# Interface mutations in a minibinder against a translation initiation inhibitor

The target was a translation initiation inhibitor from Dikarya.

Target sequence: MSRQLISSEKFPTNPHNSPATKVPGLVFCAGQTATGEIKQATRKVLQNLKEVLELSGSSLEQVVKYNVYLADMKDFAAMNEVYIDFLPQPMPSRSCLQALPPGDGTVIEIECIAQV

Starting minibinder sequence: GPENLTEEEKEEIFAALNAEMMAKKAQLNEALMELIEAGEATPESVQFFFFIMEGIKALFAERAAEYGVDVYYETSYTEEELAEARQAAEEAFS

Here is the predicted structure of the unmutated complex.
């Protein structure tokens, strides 16, 4: 099999997705979401992505793309403050889109793709 | 006309376009997972799926703007790359 589905007790599979999918050279991390105050939500999402990456044999240093979805762009500056503080340099490519992430009250979703 | 839309009408248009964009994203993710499961995924095909993903986002923002709805979209792609991505996304979902 050319792909490996990545999960754990903390990050289990769901009927609709797996926390990460690993192929030769790359890992795709499913979007992590959070509710609540934007700074705490951003930190939670980035911490969750860090853990899923490490479970997959990757790391934050190996991310090649982040895709960020924000419900409300008035949160953009506060989200960026945490994002810049949390993540290692140099920063990989990013997109950020104002969108309605799935789930009631979700303020942010971040997904990523990384090298392994 | 689009110039006469209420704020509530603009919100409804945003929600509908957003739902369409999210549905296309989900379809693309599923197609990529099928390619991976078949053992056919390559770095090049994965990068192409990323390219289409950006195209879907760009089309969403462009379509919203046609109704006077400004959608924030930040990307590392140049304008030329985005134009190509939009075209690729249109072809993928035509």
């Amino acid at each position: 099999m050319s792909r490996q589905l990545i999960s754990s007790e903390k990050f289990p599979t769901n009927p609709h997705n797996s926390p990460a999918t690993k192929v030769p050279g790359l890992v795709f991390c499913a979007g992590q979401t959070a509710t609540g105050e934007i700074k705490q939500a951003t930190r939670k999402v980035l911490q969750n992505l860090k853990e899923v990456l490490e479970l997959s044999g990757s790391s934050l240093e190996q991310v090649v793309k982040y895709n960020v979805y924000l419900a409300d762009m008035k949160d953009f500056a506060a989200m960026n403050e945490v994002y810049i503080d949390f993540l290692p340099q140099p920063m990989p490519s990013r997109s950020c889109l104002q969108a309605l992430p799935p789930g009631d009250g979700t303020v942010i979703e971040i997904e990523c793709i990384a090298q392994v | 006309g689009p110039e006469n839309l209420t704020e509530e009408e603009k919100e409804e248009i945003f929600a509908a376009l957003n739902a369409e964009m999210m549905a296309k994203k989900a379809q693309l993710n599923e197609a990529l997972m099928e390619l991976i499961e078949a053992g056919e995924a390559t770095p090049e095909s994965v990068q192409f799926f990323f390219f289409i993903m950006e195209g879907i986002k760009a089309l969403f923002a462009e379509r919203a703007a046609e109704y006077g709805v400004d959608v924030y979209y930040e990307t590392s792609y140049t304008e030329e790359e985005l134009a190509e991505a939009r075209q690729a996304a249109e072809e993928a979902f035509s």

All structures and binding outcomes described here were predicted computationally, and none was measured in an experiment.

## Polar contacts with the target's strands

The first design placed glutamine instead of Met53 in helix 2 of the binder, and predicted binding was stronger than for the starting sequence. Methionine had made no consistent contact, whereas glutamine formed a hydrogen bond with the target's Asn67. An amide probably suited this polar surface better, and the design became the baseline.

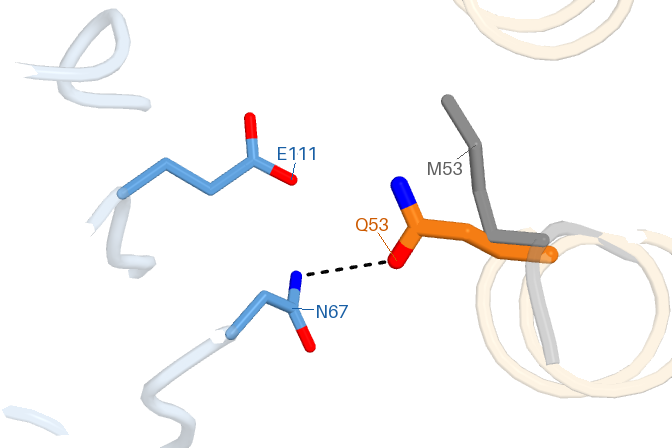
Glutamine (orange) in place of binder Met53 (gray), with target residues Asn67 and Glu111 in blue. Dashes in these pictures mark polar contacts in a single prediction; the text counts only contacts that most of the models share.

Aspartate in place of Ser76, in the loop after the binder's strand, was strongly favored by the calculation. Serine had only grazed target Arg94 in the baseline, but aspartate hydrogen-bonded to that residue's backbone and to target Ser93, plausibly anchoring the loop. Elsewhere, binder Glu30 gained a salt bridge with target Arg3, although Gln53 lost its new hydrogen bond. The mutation was carried forward.

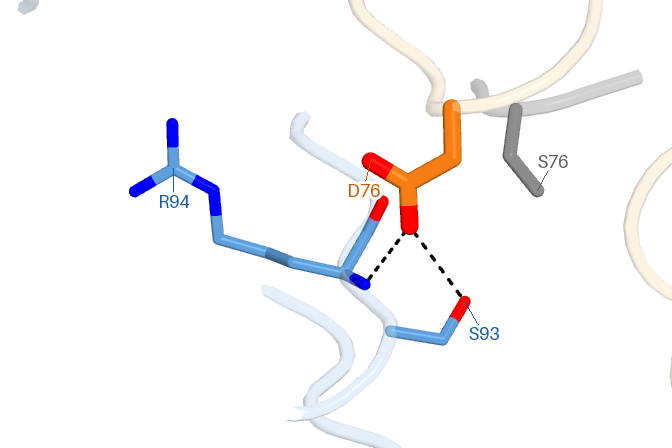
Aspartate in place of binder Ser76, with target Ser93 and Arg94.

With glutamine in place of Glu54 in helix 2, predicted affinity was far lower. Glutamate had formed a salt bridge with target Lys65, and the similar size of the neutral replacement suggested that the charge mattered. The model could not place this binder reliably, so its contacts were not interpreted, and Glu54 was kept.

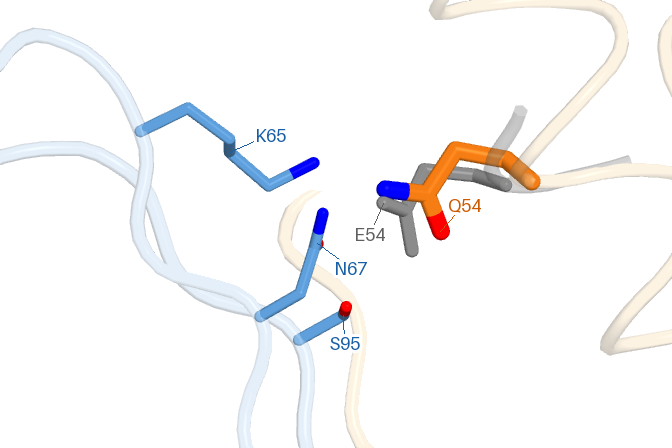
Glutamine in place of binder Glu54, with target Lys65, Asn67 and Ser95.

## Helix 1 and the target's N-terminal region

The next design combined tryptophan in place of Ile36 with tyrosine in place of Glu37, both in the binder's helix 1, and the model found it much less likely to bind. Tryptophan preserved the packing against target Val23 and Pro24, reached Leu26 and hydrogen-bonded to the Pro24 backbone. Tyrosine lay against target Ser2 but gave up the glutamate's salt bridge, hydrogen bond and packing with target Arg3. That loss may have outweighed the gains, although the mutations were not tested separately. Neither was kept.

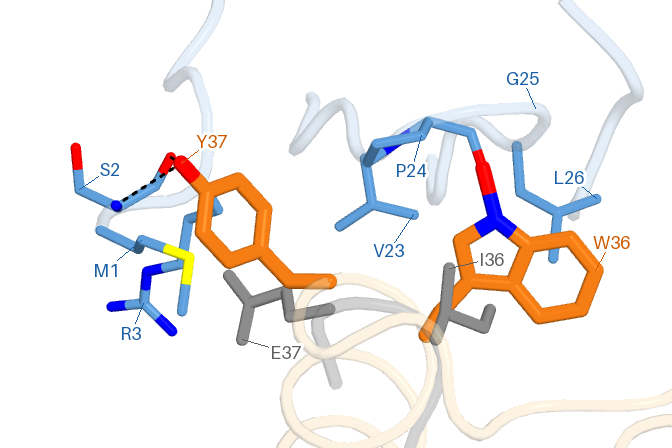
Tryptophan and tyrosine in place of binder Ile36 and Glu37, with target residues including Ser2, Arg3, Val23, Pro24 and Leu26.

Phenylalanine in place of Leu32, also in helix 1, left predicted binding essentially unchanged. The ring retained leucine's contact with target Phe28 and extended to Leu26, while binder Phe49 settled against target Phe28 and Ile113. The site appeared to accept either hydrophobic residue, but the added packing brought no evident benefit and leucine stayed.

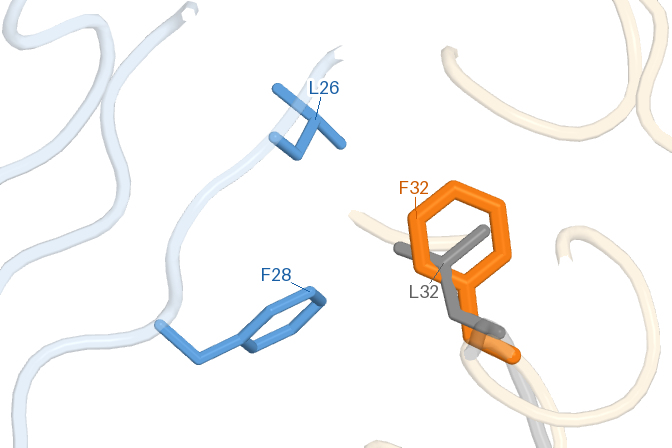
Phenylalanine in place of binder Leu32, with target Leu26 and Phe28.

At the adjacent binder position, isoleucine in place of Met33 raised predicted affinity. Both residues packed against target Arg3, Thr21, Val23 and Phe28, so the direct contacts did not explain the gain. The less flexible side chain may have adjusted how the binder sat, since its Lys25 gained a hydrogen bond to target Tyr69, and its Glu37 and Phe49 met target Ser2 and Phe28, respectively. This design became the baseline.

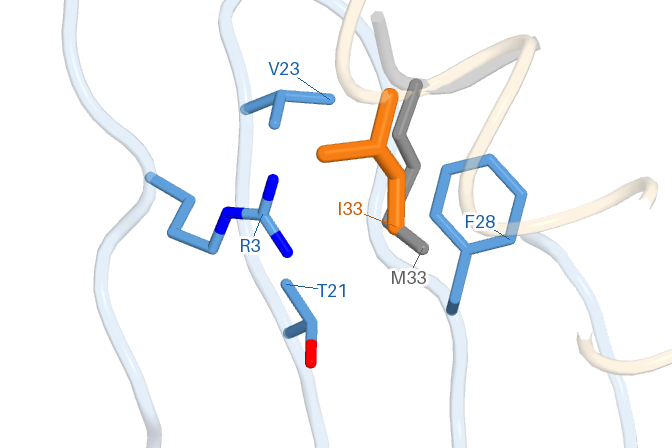
Isoleucine in place of binder Met33, with target Arg3, Thr21, Val23 and Phe28.

## Nonpolar helix positions and the loop after the strand

Tryptophan in place of Phe60 in helix 2, together with glutamate in place of Asp76 in the binder's loop, was disfavored by the calculation. Tryptophan rested on target Leu97 as phenylalanine had. Glutamate still touched target Ser93 but no longer hydrogen-bonded to it, perhaps because its extra methylene displaced the carboxylate. Either mutation could have been responsible, and both were dropped.

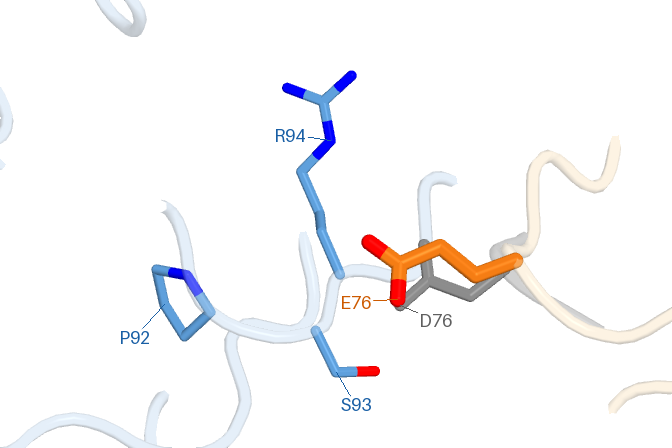
Glutamate in place of binder Asp76, with target Pro92, Ser93 and Arg94.

Leucine in place of Phe49 in helix 2 weakened predicted binding. The phenyl ring had lain against target Phe28 and Ile113, whereas leucine found no lasting partner. The smaller side chain probably could not reach this hydrophobic patch, and the baseline was retained.

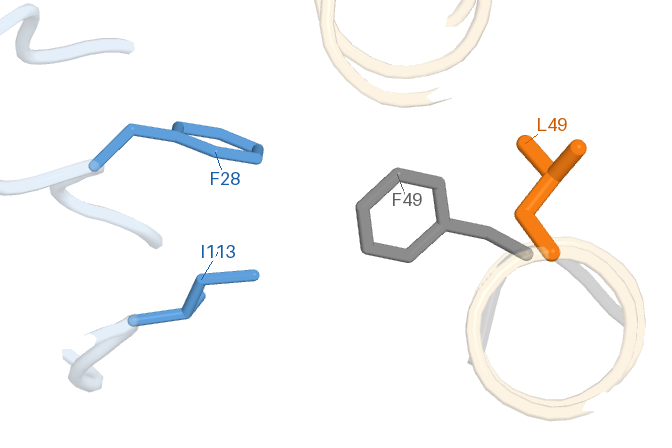
Leucine in place of binder Phe49, with target Phe28 and Ile113.

With valine in place of Ile36 in helix 1, the design was less likely to bind, according to the model. Valine touched the same target residues, Val23 and Pro24, though binder Glu37 lost its contact with target Ser2. Being one carbon smaller, valine may have filled the nonpolar site less snugly. Isoleucine remained.

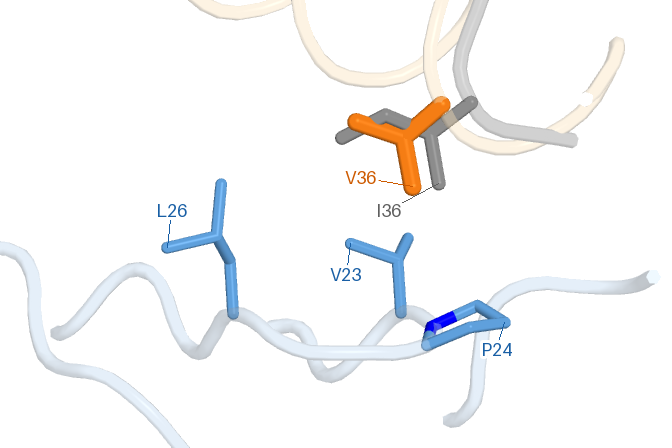
Valine in place of binder Ile36, with target Val23, Pro24 and Leu26.

Leucine in place of Phe50 in helix 2 made little difference to predicted affinity. Phenylalanine had contacted target Val64, Lys65 and Ile113, of which leucine kept only Lys65. A new contact between binder Val46 and target Leu26 may have offset this and other losses. The ring seemed dispensable, but the mutation offered no advantage and was not adopted.

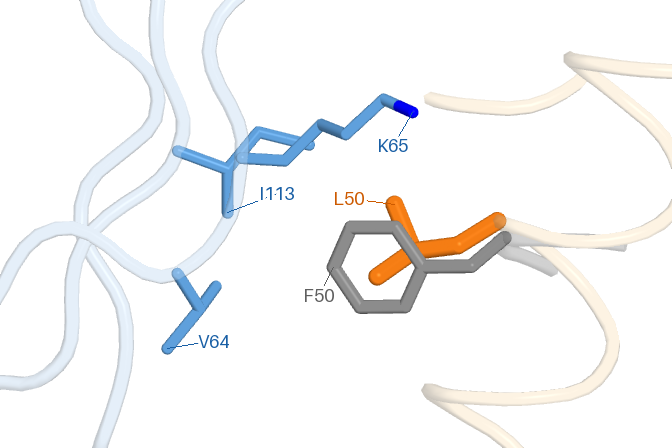
Leucine in place of binder Phe50, with target Val64, Lys65 and Ile113.

## Around the target's charged residues

A design with tyrosine in place of Lys25 in helix 1 had lower predicted affinity. Lysine had formed a salt bridge with target Glu111 and a hydrogen bond with target Tyr69, while the new ring simply leaned on Tyr69. Aromatic packing was apparently a poor exchange for these polar interactions, so lysine was kept.

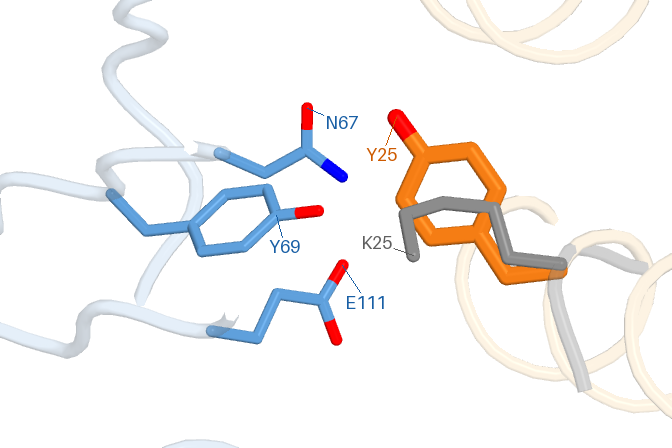
Tyrosine in place of binder Lys25, with target Asn67, Tyr69 and Glu111.

Aspartate in place of Phe50 in helix 2 was paired with tryptophan in place of Thr75 in the binder's strand, and predicted binding was weaker. Aspartate traded the ring's packing against target Val64, Lys65 and Ile113 for a salt bridge with Lys65. Threonine had only brushed target Arg94 and Ser95, and tryptophan held no stable contact. Putting a charge on a partly nonpolar surface may have been costly, but an effect of tryptophan could not be excluded. The pair was discarded.

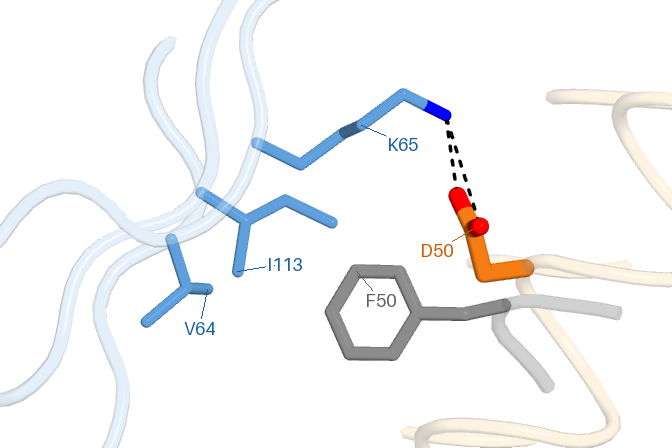
Aspartate in place of binder Phe50, with target Val64, Lys65 and Ile113.

Histidine in place of Glu54 in helix 2 was disfavored by the calculation. The salt bridge to target Lys65 gave way to marginal contact with Lys65, Ser93 and Ser95, and a new hydrogen bond from binder Gln53 to Lys65 did not appear to compensate. As with glutamine at position 54, the result pointed to a need for negative charge, and glutamate stayed.

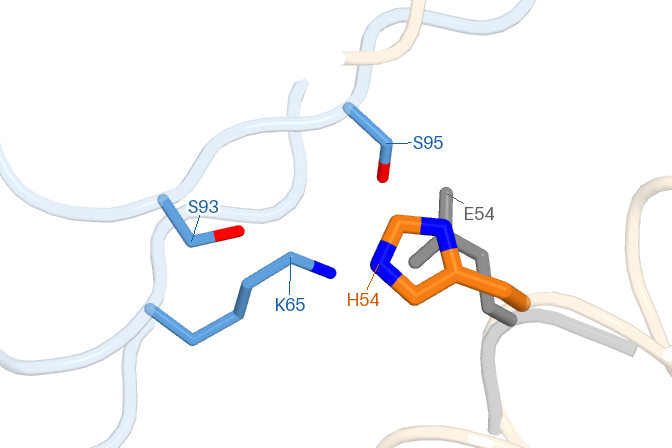
Histidine in place of binder Glu54, with target Lys65, Ser93 and Ser95.

Valine in place of Lys25, combined with the original methionine in place of Ile33, lowered predicted affinity. Of these two helix 1 residues, valine scarcely reached target Glu111 and lost both of lysine's polar interactions, while methionine kept isoleucine's target partners. Methionine had already proved the less favored residue at position 33, so valine's share of the decline was uncertain. The baseline stood.

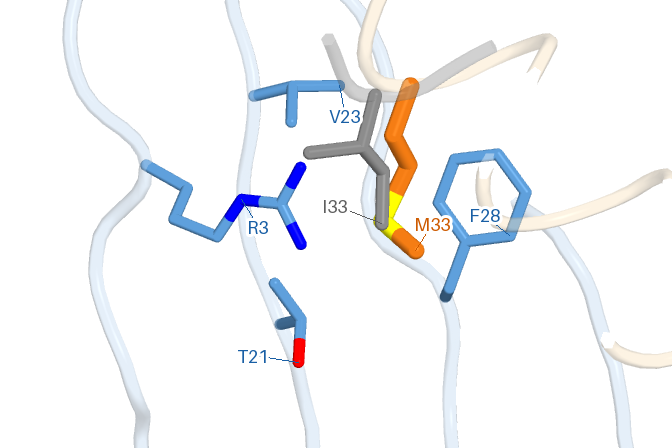
Methionine in place of binder Ile33, with target Arg3, Thr21, Val23 and Phe28.

Arginine in place of Glu37 in helix 1 made predicted binding far weaker. Glutamate had engaged the target's N-terminus through a backbone hydrogen bond with Met1, packing with Ser2 and Arg3, and both a salt bridge and a hydrogen bond with Arg3. Arginine merely skimmed Met1, and binder Glu30 also lost its salt bridge to Arg3. Repulsion between the two arginines was a likely cause, and the mutation was rejected.

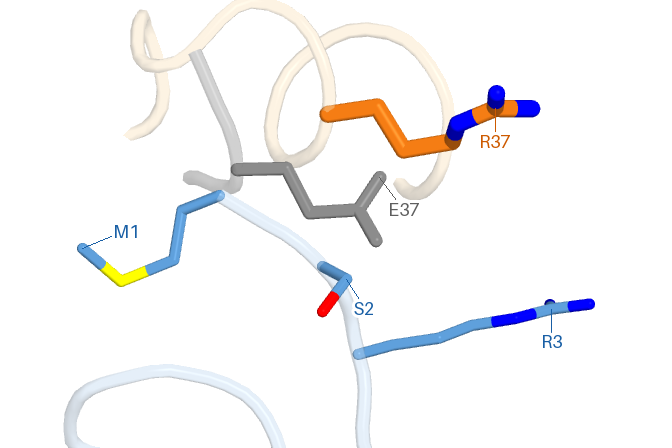
Arginine in place of binder Glu37, with target Met1, Ser2 and Arg3.

## The patch near target Leu26 and the binder's loops

With phenylalanine in place of Val46 in helix 2 and proline in place of Tyr72 in the loop before the strand, the design was more likely to bind, by the model. Phenylalanine reached target Leu26, whereas valine had lacked a regular partner. Proline gave up tyrosine's contact with target Phe76 but packed against Met73 and Gln98 and preserved the backbone hydrogen bond with Gln98. Added hydrophobic contact, a stiffer loop or both could have contributed, and the two mutations entered the baseline together.

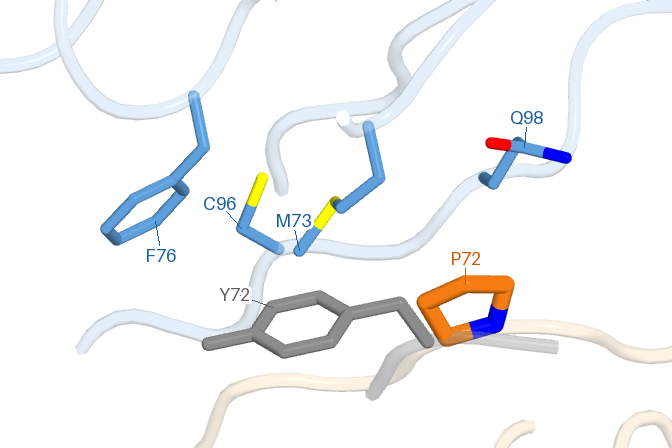
Proline in place of binder Tyr72, with target Met73, Phe76, Cys96 and Gln98.

Alanine in place of Ile36 in helix 1 was strongly disfavored by the calculation. It still touched target Val23 but no longer reached Pro24. The penalty thus grew from valine to alanine, which suggested that this site needed enough nonpolar bulk to cover both target residues. Isoleucine was retained.

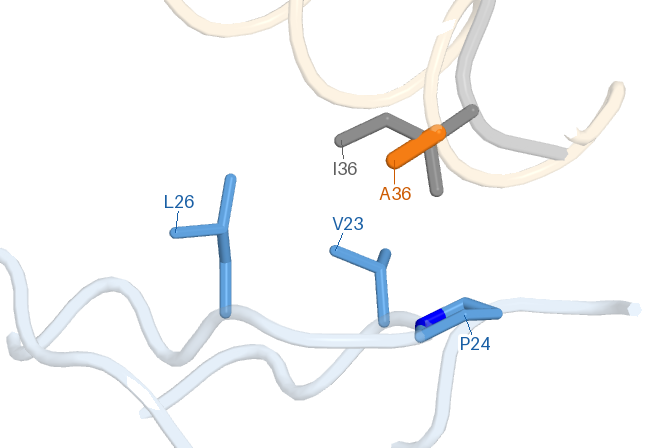
Alanine in place of binder Ile36, with target Val23, Pro24 and Leu26.

Histidine in place of Asp76 in the binder's loop gave lower predicted affinity. The hydrogen bond and packing with target Ser93 disappeared, leaving only a glancing contact with Arg94. The ring probably could not reproduce the geometry of the short carboxylate, and aspartate was kept.

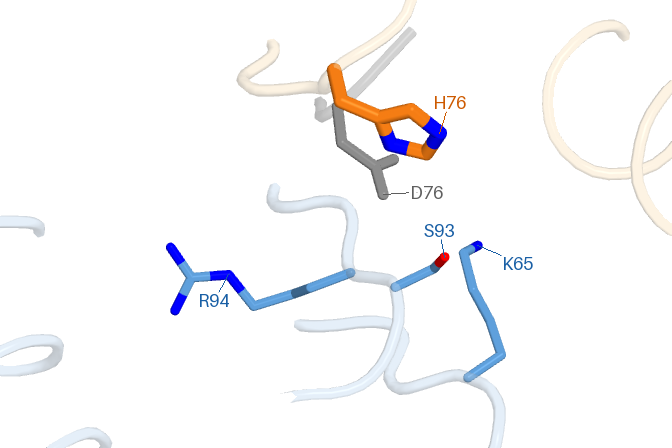
Histidine in place of binder Asp76, with target Lys65, Ser93 and Arg94.

## The interface as a whole

The best design overall carried Ile33, Phe46, Gln53, Pro72 and Asp76, and its predicted binding was far stronger than that of the starting sequence. Its interface was modelled with confidence and again included the hydrogen bond from binder Gln53 to target Asn67.

Final minibinder sequence: GPENLTEEEKEEIFAALNAEMMAKKAQLNEALIELIEAGEATPESFQFFFFIQEGIKALFAERAAEYGVDVPYETDYTEEELAEARQAAEEAFS

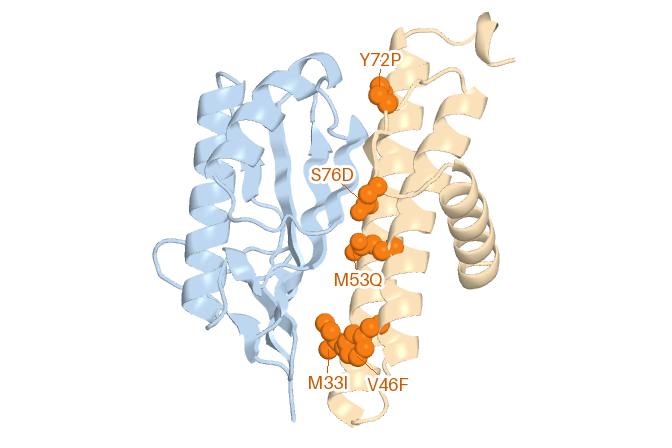
The final complex, with the target in pale blue, the binder in pale orange and the side chains that differ from the start as orange spheres.

The predictions favored a binder that complemented the target's charges, with Glu37 facing target Arg3, Glu54 facing target Lys65 and Lys25 facing target Glu111. They also favored well-placed hydrogen-bonding groups, namely a short acidic side chain at binder position 76 for target Ser93 and an amide at position 53 near target Asn67.

For nonpolar packing, the calculation preferred isoleucine at binder positions 33 and 36, around target Val23, and phenylalanine at position 49, against target Phe28 and Ile113. Binder Phe46 and Pro72 were supported only as a pair, while positions 32 and 50 accepted either leucine or phenylalanine. The changes to avoid, by these predictions, were removing or reversing the paired charges, shrinking residue 36 or 49, and giving up the hydrogen bond from position 76.